# Editing a nanobody against a META domain-containing protein

The target is a META domain-containing protein from Hydrogenophaga.

Target sequence: MKTLSVVLGLSAVLAGCGHQPQSLPTLASLQALPGTQWVPADPALALLPLGQRPELQFVSPTQVIGHSGCNRFAGALHLGGGGLQMGPLAGTRRACTDELMVVESRVLRALDATRGGRLEPGQLVLLDARGAELMRWVQRH

Starting nanobody, numbered sequentially along the chain: QVQLQESGGGLVQPGGSLRLSCAASGSISSIKSLGWYRQPPGKQREWVATILNNGKIHYADSVKGRFAISRDNAKNTVYLQMNDLKPEDTAVYYCNAAGLFDTSWGQGTQVTVSS

A model of the two together, with the target as the first chain:
Amino acid sequence: MKTLSVVLGLSAVLAGCGHQPQSLPTLASLQALPGTQWVPADPALALLPLGQRPELQFVSPTQVIGHSGCNRFAGALHLGGGGLQMGPLAGTRRACTDELMVVESRVLRALDATRGGRLEPGQLVLLDARGAELMRWVQRH
Amino acid sequence: QVQLQESGGGLVQPGGSLRLSCAASGSISSIKSLGWYRQPPGKQREWVATILNNGKIHYADSVKGRFAISRDNAKNTVYLQMNDLKPEDTAVYYCNAAGLFDTSWGQGTQVTVSS
């Protein structure tokens, strides 16, 4: 009689206690965007260090500024008819790591393609012209 | 860098008036717009008014006709004249300066509209 003792290695899956940002109330409409500031909902972007974290600020009814992960940017903001459009965007032109250049491309393409937005508690979902989700943002205080 | 200092807040009765001031210093030539925001108790900060470098002015619907933004370029100061004040105008009022790629905020001044 040979008993095979199989040692089951218990891999502790650390269920991360997510430190989710405090959820702010849902904005009443897209017209409430001026004065608000946003970071990506995606944890892979949101946890990047300062200077590498994408940011979006609606600074007035006609102006947006932000950070792409690599470069700072600014552009016109157009709100009206239930729509949301940003651009053309202009920015600084520094070079970053390949990984941050991918982040920048993702952010800038999503902003450029935006034609609408969906408001959720503490979140802004950028939508293309067909209503498809481009990118999610979480409001900062 | 732009530094902003608000003043002129206080306690006022409904129907009263206040004038807020915001003095800008530092890299003031970088400013593209100046504006006022407010944070009511227990609510998010909301936009109130903006004056652009070219003199164009925008107001939030809730204050249009009651508030007036103006600028004194010689003093590098933006003002918010608040008339016909209502209890819902109670908030901390913040000055904001937007440059090409950045913004600066003041520390805020409390406005309380109460009888």

Every structure here, and every gain, loss or tie, is estimated by computation rather than measured.

## Mutant 1

Problem: The binder's His58, in CDR2, only grazes Pro61 and Thr62 in a target loop. What happens with tyrosine in place of His58?

Solution: The mutant ranks far better and becomes the best design so far. Tyr58 packs against both loop residues, and the binder's Thr50 gains contact with Pro61, although its Thr103 loses a hydrogen bond to the target's Gln57. The larger ring plausibly helps cover the loop, since aromatic faces pair well with proline.

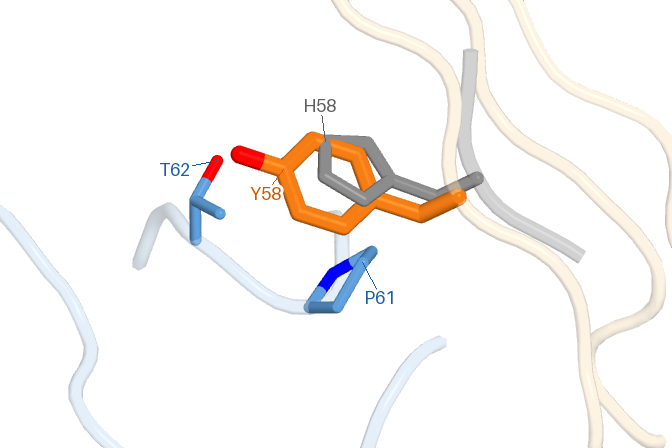
Tyrosine (orange) in place of His58 (gray), with the target's Pro61 and Thr62 (blue). In every panel, a dashed line is a polar contact in that particular model; the text counts only contacts that most of the models share.

## Mutant 2

Problem: In the binder's CDR3, Leu100 brushes the target's Gln63, Ile65 and Ala74. How does lysine in place of Leu100 fare?

Solution: This edit is predicted to be very helpful, and it is carried forward. The backbone of Lys100 hydrogen-bonds to the target's Gln63. Because that bond does not use the side chain, the contacts leave lysine's advantage largely unexplained. A flexible, charged residue may suit a partly exposed position better than a hydrophobic one.

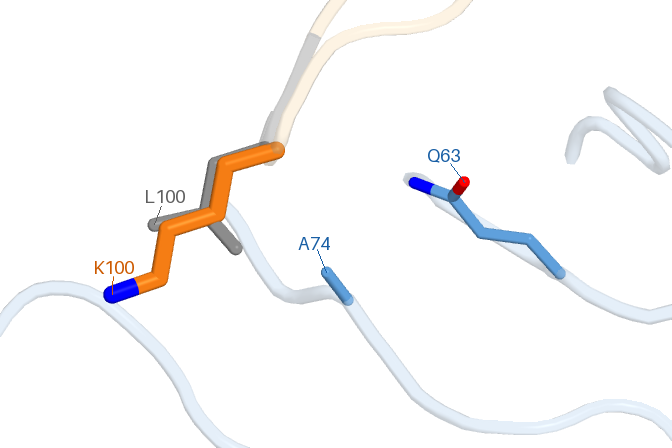
Lysine in place of Leu100, with the target's Gln63 and Ala74.

## Mutant 3

Problem: Ala98, in the binder's CDR3, rests against Val59 on a target strand. What is the effect of leucine in place of Ala98?

Solution: The mutant ranks far worse and is dropped. No reliable bound arrangement emerges, so its contacts cannot be read. Leucine and valine are chemically compatible, which suggests a problem of size: a gap that takes alanine's methyl group may have no room for more.

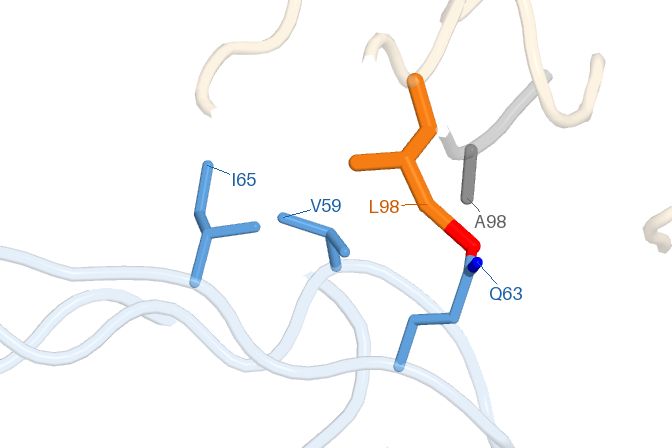
Leucine in place of Ala98, with the target's Val59, Gln63 and Ile65.

## Mutant 4

Problem: The binder's Asp102, also in CDR3, makes only glancing contact with the target's Ile65. What follows from tyrosine in place of Asp102?

Solution: The edit is predicted to be very harmful, so aspartate stays. Tyr102 makes the same faint contact with Ile65, and the interface offers no clear cause for the drop. Aspartate may help shape CDR3, or its charge may be useful.

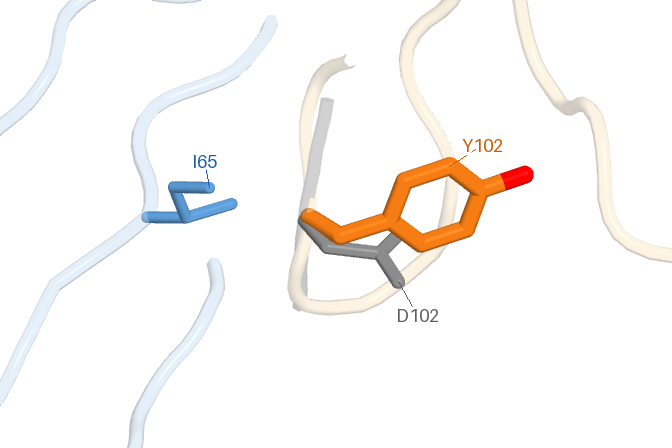
Tyrosine in place of Asp102, with the target's Ile65.

## Mutant 5

Problem: Ser33, in the binder's CDR1, lies just within reach of the target's Ser60. How does the design respond to lysine in place of Ser33?

Solution: It ranks far worse, and the edit is discarded. The complex can no longer be modelled with confidence. One possibility is that a long, charged side chain cannot fit where the small serine approaches the target.

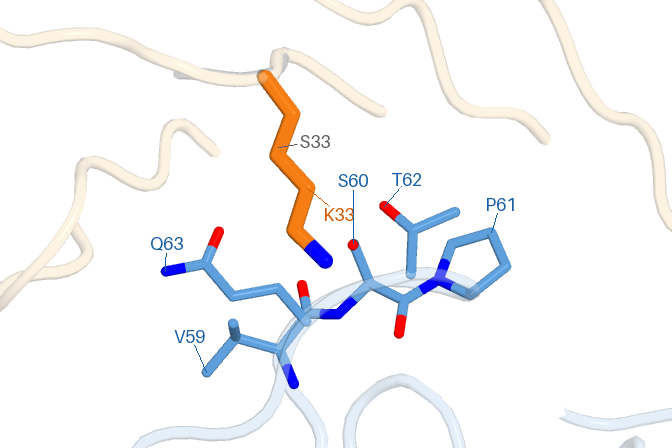
Lysine in place of Ser33, laid onto the earlier design's pose, with the target's Val59 through Gln63.

## Mutant 6

Problem: The binder's Lys100 hydrogen-bonds through its backbone to the target's Gln63. What does valine in place of Lys100 do?

Solution: Valine is predicted to be very harmful, and lysine is retained. The backbone bond survives, so that bond alone cannot account for lysine's advantage. Next door, the binder's Phe101 loses its packing against the target's Thr92. Valine, branched close to the backbone, may shift CDR3. With leucine also ranking far below lysine, this position seems to disfavor hydrophobic side chains.

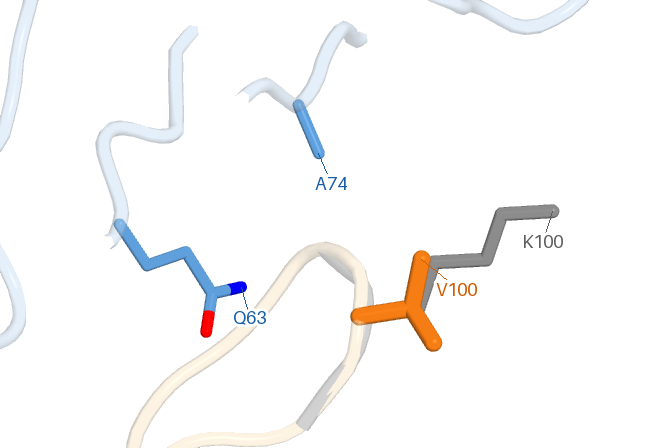
Valine in place of Lys100, with the target's Gln63 and Ala74.

## Mutant 7

Problem: Leu52, in the binder's CDR2, skims the target's Thr62. What is the result of glutamine in place of Leu52?

Solution: The mutant ranks far worse and is set aside. Gln52 does hydrogen-bond to Thr62, and the binder's Thr50 now packs on the target's Ser60. However, the binder's Thr50 and Tyr58 lose contact with the target's Pro61, and its Ala98 leaves the target's Val59. The new bond appears to come with a shift that sacrifices more valuable packing.

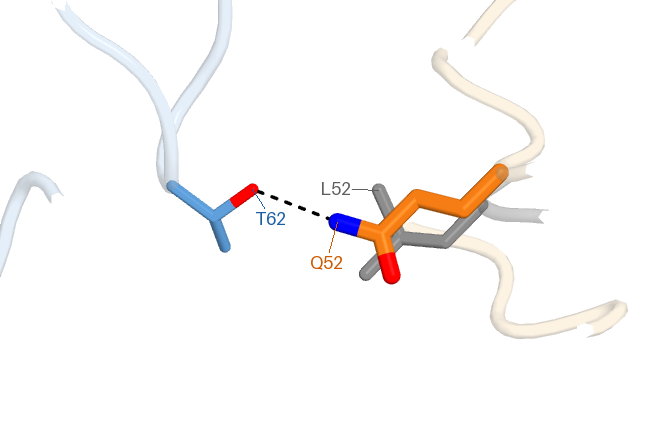
Glutamine in place of Leu52, with the target's Thr62.

## Mutant 8

Problem: The binder's Leu52 still has only slight contact with the target's Thr62. What about asparagine in place of Leu52?

Solution: Asparagine is predicted to be harmful, though less so than glutamine, and is not kept. Asn52 hardly meets Thr62 and forms no hydrogen bond with it. It may be too short to reach, giving up leucine's hydrophobic surface for nothing in return.

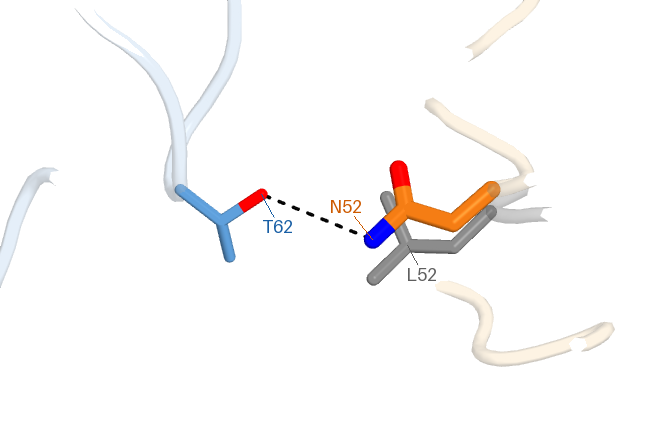
Asparagine in place of Leu52, with the target's Thr62.

## Mutant 9

Problem: At the same spot beside the target's Thr62, how does the binder fare with glutamate in place of Leu52?

Solution: This mutant ranks better and takes over as the best design so far. Glu52 hydrogen-bonds to Thr62 while the surrounding packing stays intact. Glutamine has the same reach and also bonds to Thr62, so length alone is not the explanation. The charged carboxylate may accept a bond from threonine's hydroxyl in a geometry that the rest of the interface can accommodate.

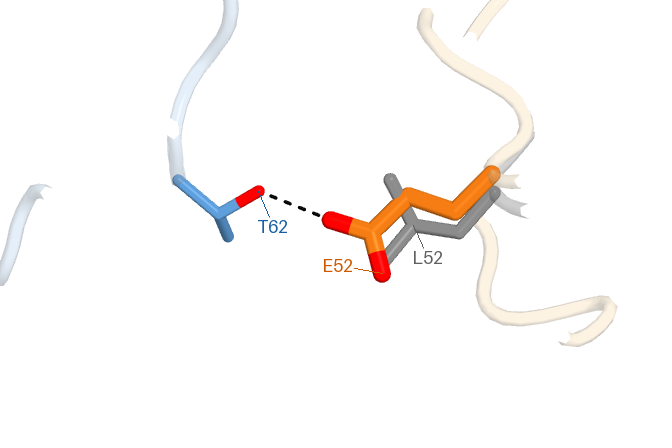
Glutamate in place of Leu52, with the target's Thr62.

## Mutant 10

Problem: The binder's Tyr58 lies against the target's Pro61 and Thr62. What comes of threonine in place of Tyr58?

Solution: The edit is predicted to be very harmful and is rejected. Thr58 has no lasting contact with the target. The binder's Thr50 also loses the target's Pro61, and its framework Tyr37 loses the target's Pro34. A short side chain probably cannot span the distance to the loop, leaving nearby contacts less well supported.

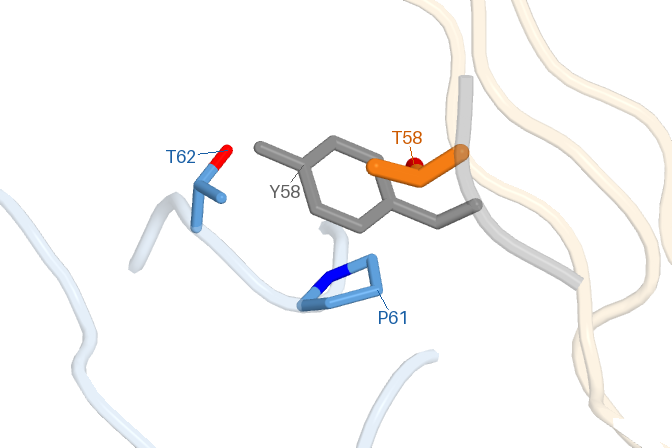
Threonine in place of Tyr58, with the target's Pro61 and Thr62.

## Mutant 11

Problem: Gly99, in the binder's CDR3, makes a backbone hydrogen bond to the target's Gln63. What happens with tyrosine in place of Gly99?

Solution: The mutant ranks worse, so glycine remains. The backbone bond persists, but the ring finds nothing on the target to pack against, and the binder's Tyr37 loses contact with the target's Pro34. Glycine's backbone freedom may help CDR3 settle into position.

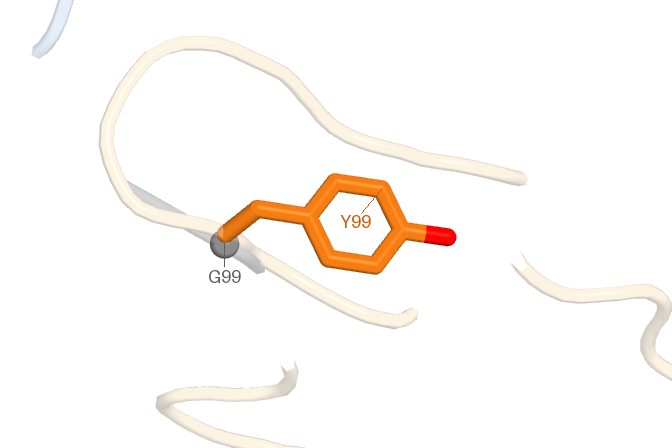
Tyrosine in place of Gly99, with no target residue close enough to be drawn.

## Mutant 12

Problem: The binder's Thr103, in CDR3, packs against the target's Val59. How does valine in place of Thr103 compare?

Solution: Valine is predicted to be harmless but brings no clear gain, and the best design so far keeps threonine. Val103 packs on Val59 too, while the binder's Trp105 picks up contact with the target's Gly35. Threonine and valine have similar shapes, so shape probably matters more here than the hydroxyl group.

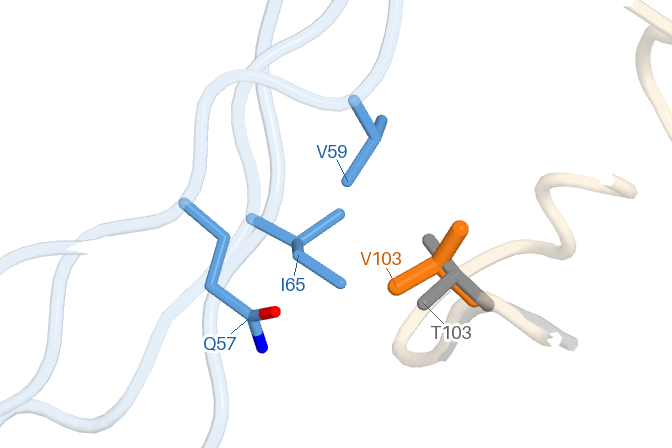
Valine in place of Thr103, with the target's Gln57, Val59 and Ile65.

## Mutant 13

Problem: The binder's Tyr58 covers the target's Pro61 and Thr62 in a design that now carries Glu52 and Lys100. What is the effect of histidine in place of Tyr58?

Solution: The two rank about the same, and tyrosine stays. His58 now packs on Pro61, which it only grazed in the starting design, though not on Thr62. The large difference seen in Mutant 1 therefore seems to depend on context. Glu52 and Lys100 may hold the binder so that either ring reaches the proline, whereas threonine cannot.

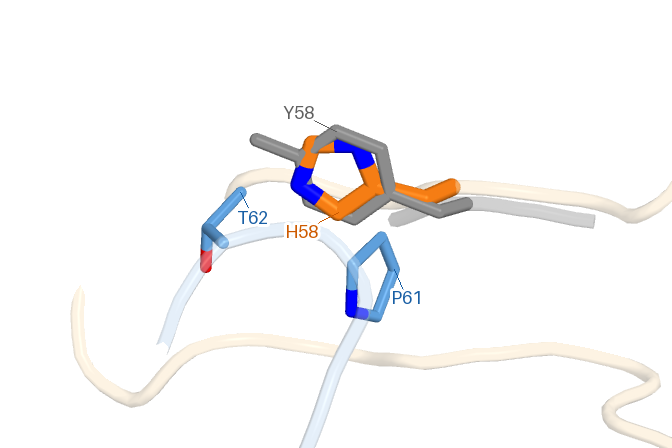
Histidine in place of Tyr58, with the target's Pro61 and Thr62.

## Mutant 14

Problem: The binder's Ser33 makes marginal contact with the target's Ser60. What does glutamate in place of Ser33 bring?

Solution: It is predicted to be very harmful and is not adopted. Glu33 hydrogen-bonds to the target's Ser60 and packs on its Gln63, and the binder's Thr103 regains its bond to the target's Gln57. Yet the binder's Tyr37, Thr50 and Ala98 lose their packing on the target's Pro34, Pro61 and Val59, respectively. Since lysine also ranks far worse, length is a likelier problem than the sign of the charge.

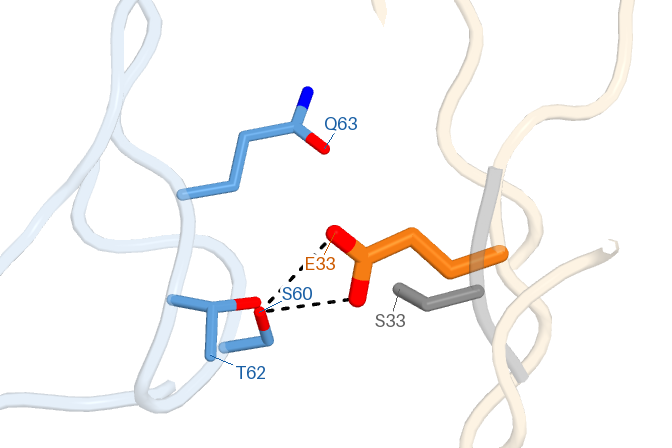
Glutamate in place of Ser33, with the target's Ser60, Thr62 and Gln63.

## Mutant 15

Problem: Asn96, at the base of the binder's CDR3, lightly touches the target's Val59. How does lysine in place of Asn96 perform?

Solution: The mutant ranks far worse, and asparagine is kept. Lys96 hydrogen-bonds to the target's Gln57, but the binder's Tyr37, Thr50 and Ala98 lose the same packing as in Mutant 14. The longer side chain may push the surfaces out of alignment.

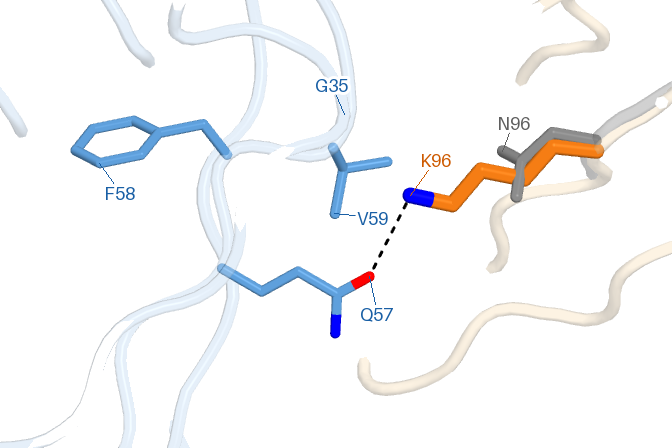
Lysine in place of Asn96, with the target's Gly35, Gln57, Phe58 and Val59.

## What this target wants from a binder

The best design overall is Mutant 9, which carries Glu52, Tyr58 and Lys100. It ranks far better than the start, and its interface is predicted with confidence.

Final sequence: QVQLQESGGGLVQPGGSLRLSCAASGSISSIKSLGWYRQPPGKQREWVATIENNGKIYYADSVKGRFAISRDNAKNTVYLQMNDLKPEDTAVYYCNAAGKFDTSWGQGTQVTVSS

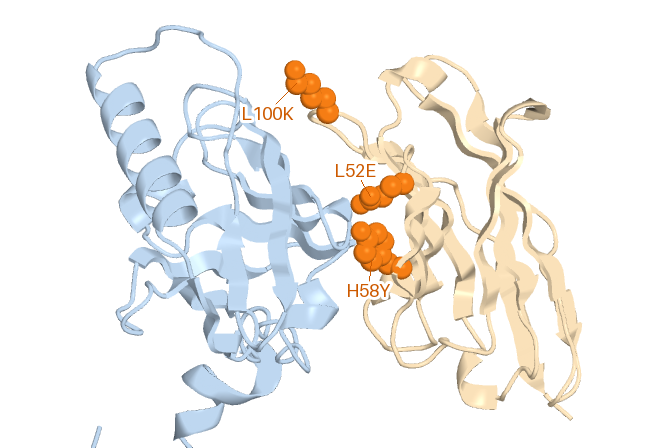
The final complex, with the target pale blue, the binder pale orange and side chains that differ from the start as orange spheres.

The predictions favor a close fit along the target's Val59 through Gln63. On the binder, that means a small Ala98 and a compact threonine or valine at 103 against Val59, Thr50 and an aromatic ring at 58 against Pro61, and glutamate at 52 bonding to Thr62. Near the target's Gln63, they favor a flexible Gly99, lysine rather than leucine or valine at 100, and aspartate rather than tyrosine at 102.

Other binder residues carry much of the modelled interface, though no edit tests them. Phe101 packs on the target's Arg72, Phe73, Ala74, Gly91 and Thr92, with a backbone bond to Arg72. In the framework, Tyr37 packs on the target's Pro34 and Gly35 and bonds to the backbone of its Val59, Trp47 meets the target's Pro34 and Pro61, and Gln44 bonds to the target's Gln139.

The predictions argue against larger side chains at binder positions 33, 96, 98 and 99, a short one at 58, and amides at 52. They also disfavor new hydrogen bonds that come at the cost of packing on the target's Pro34, Val59 and Pro61.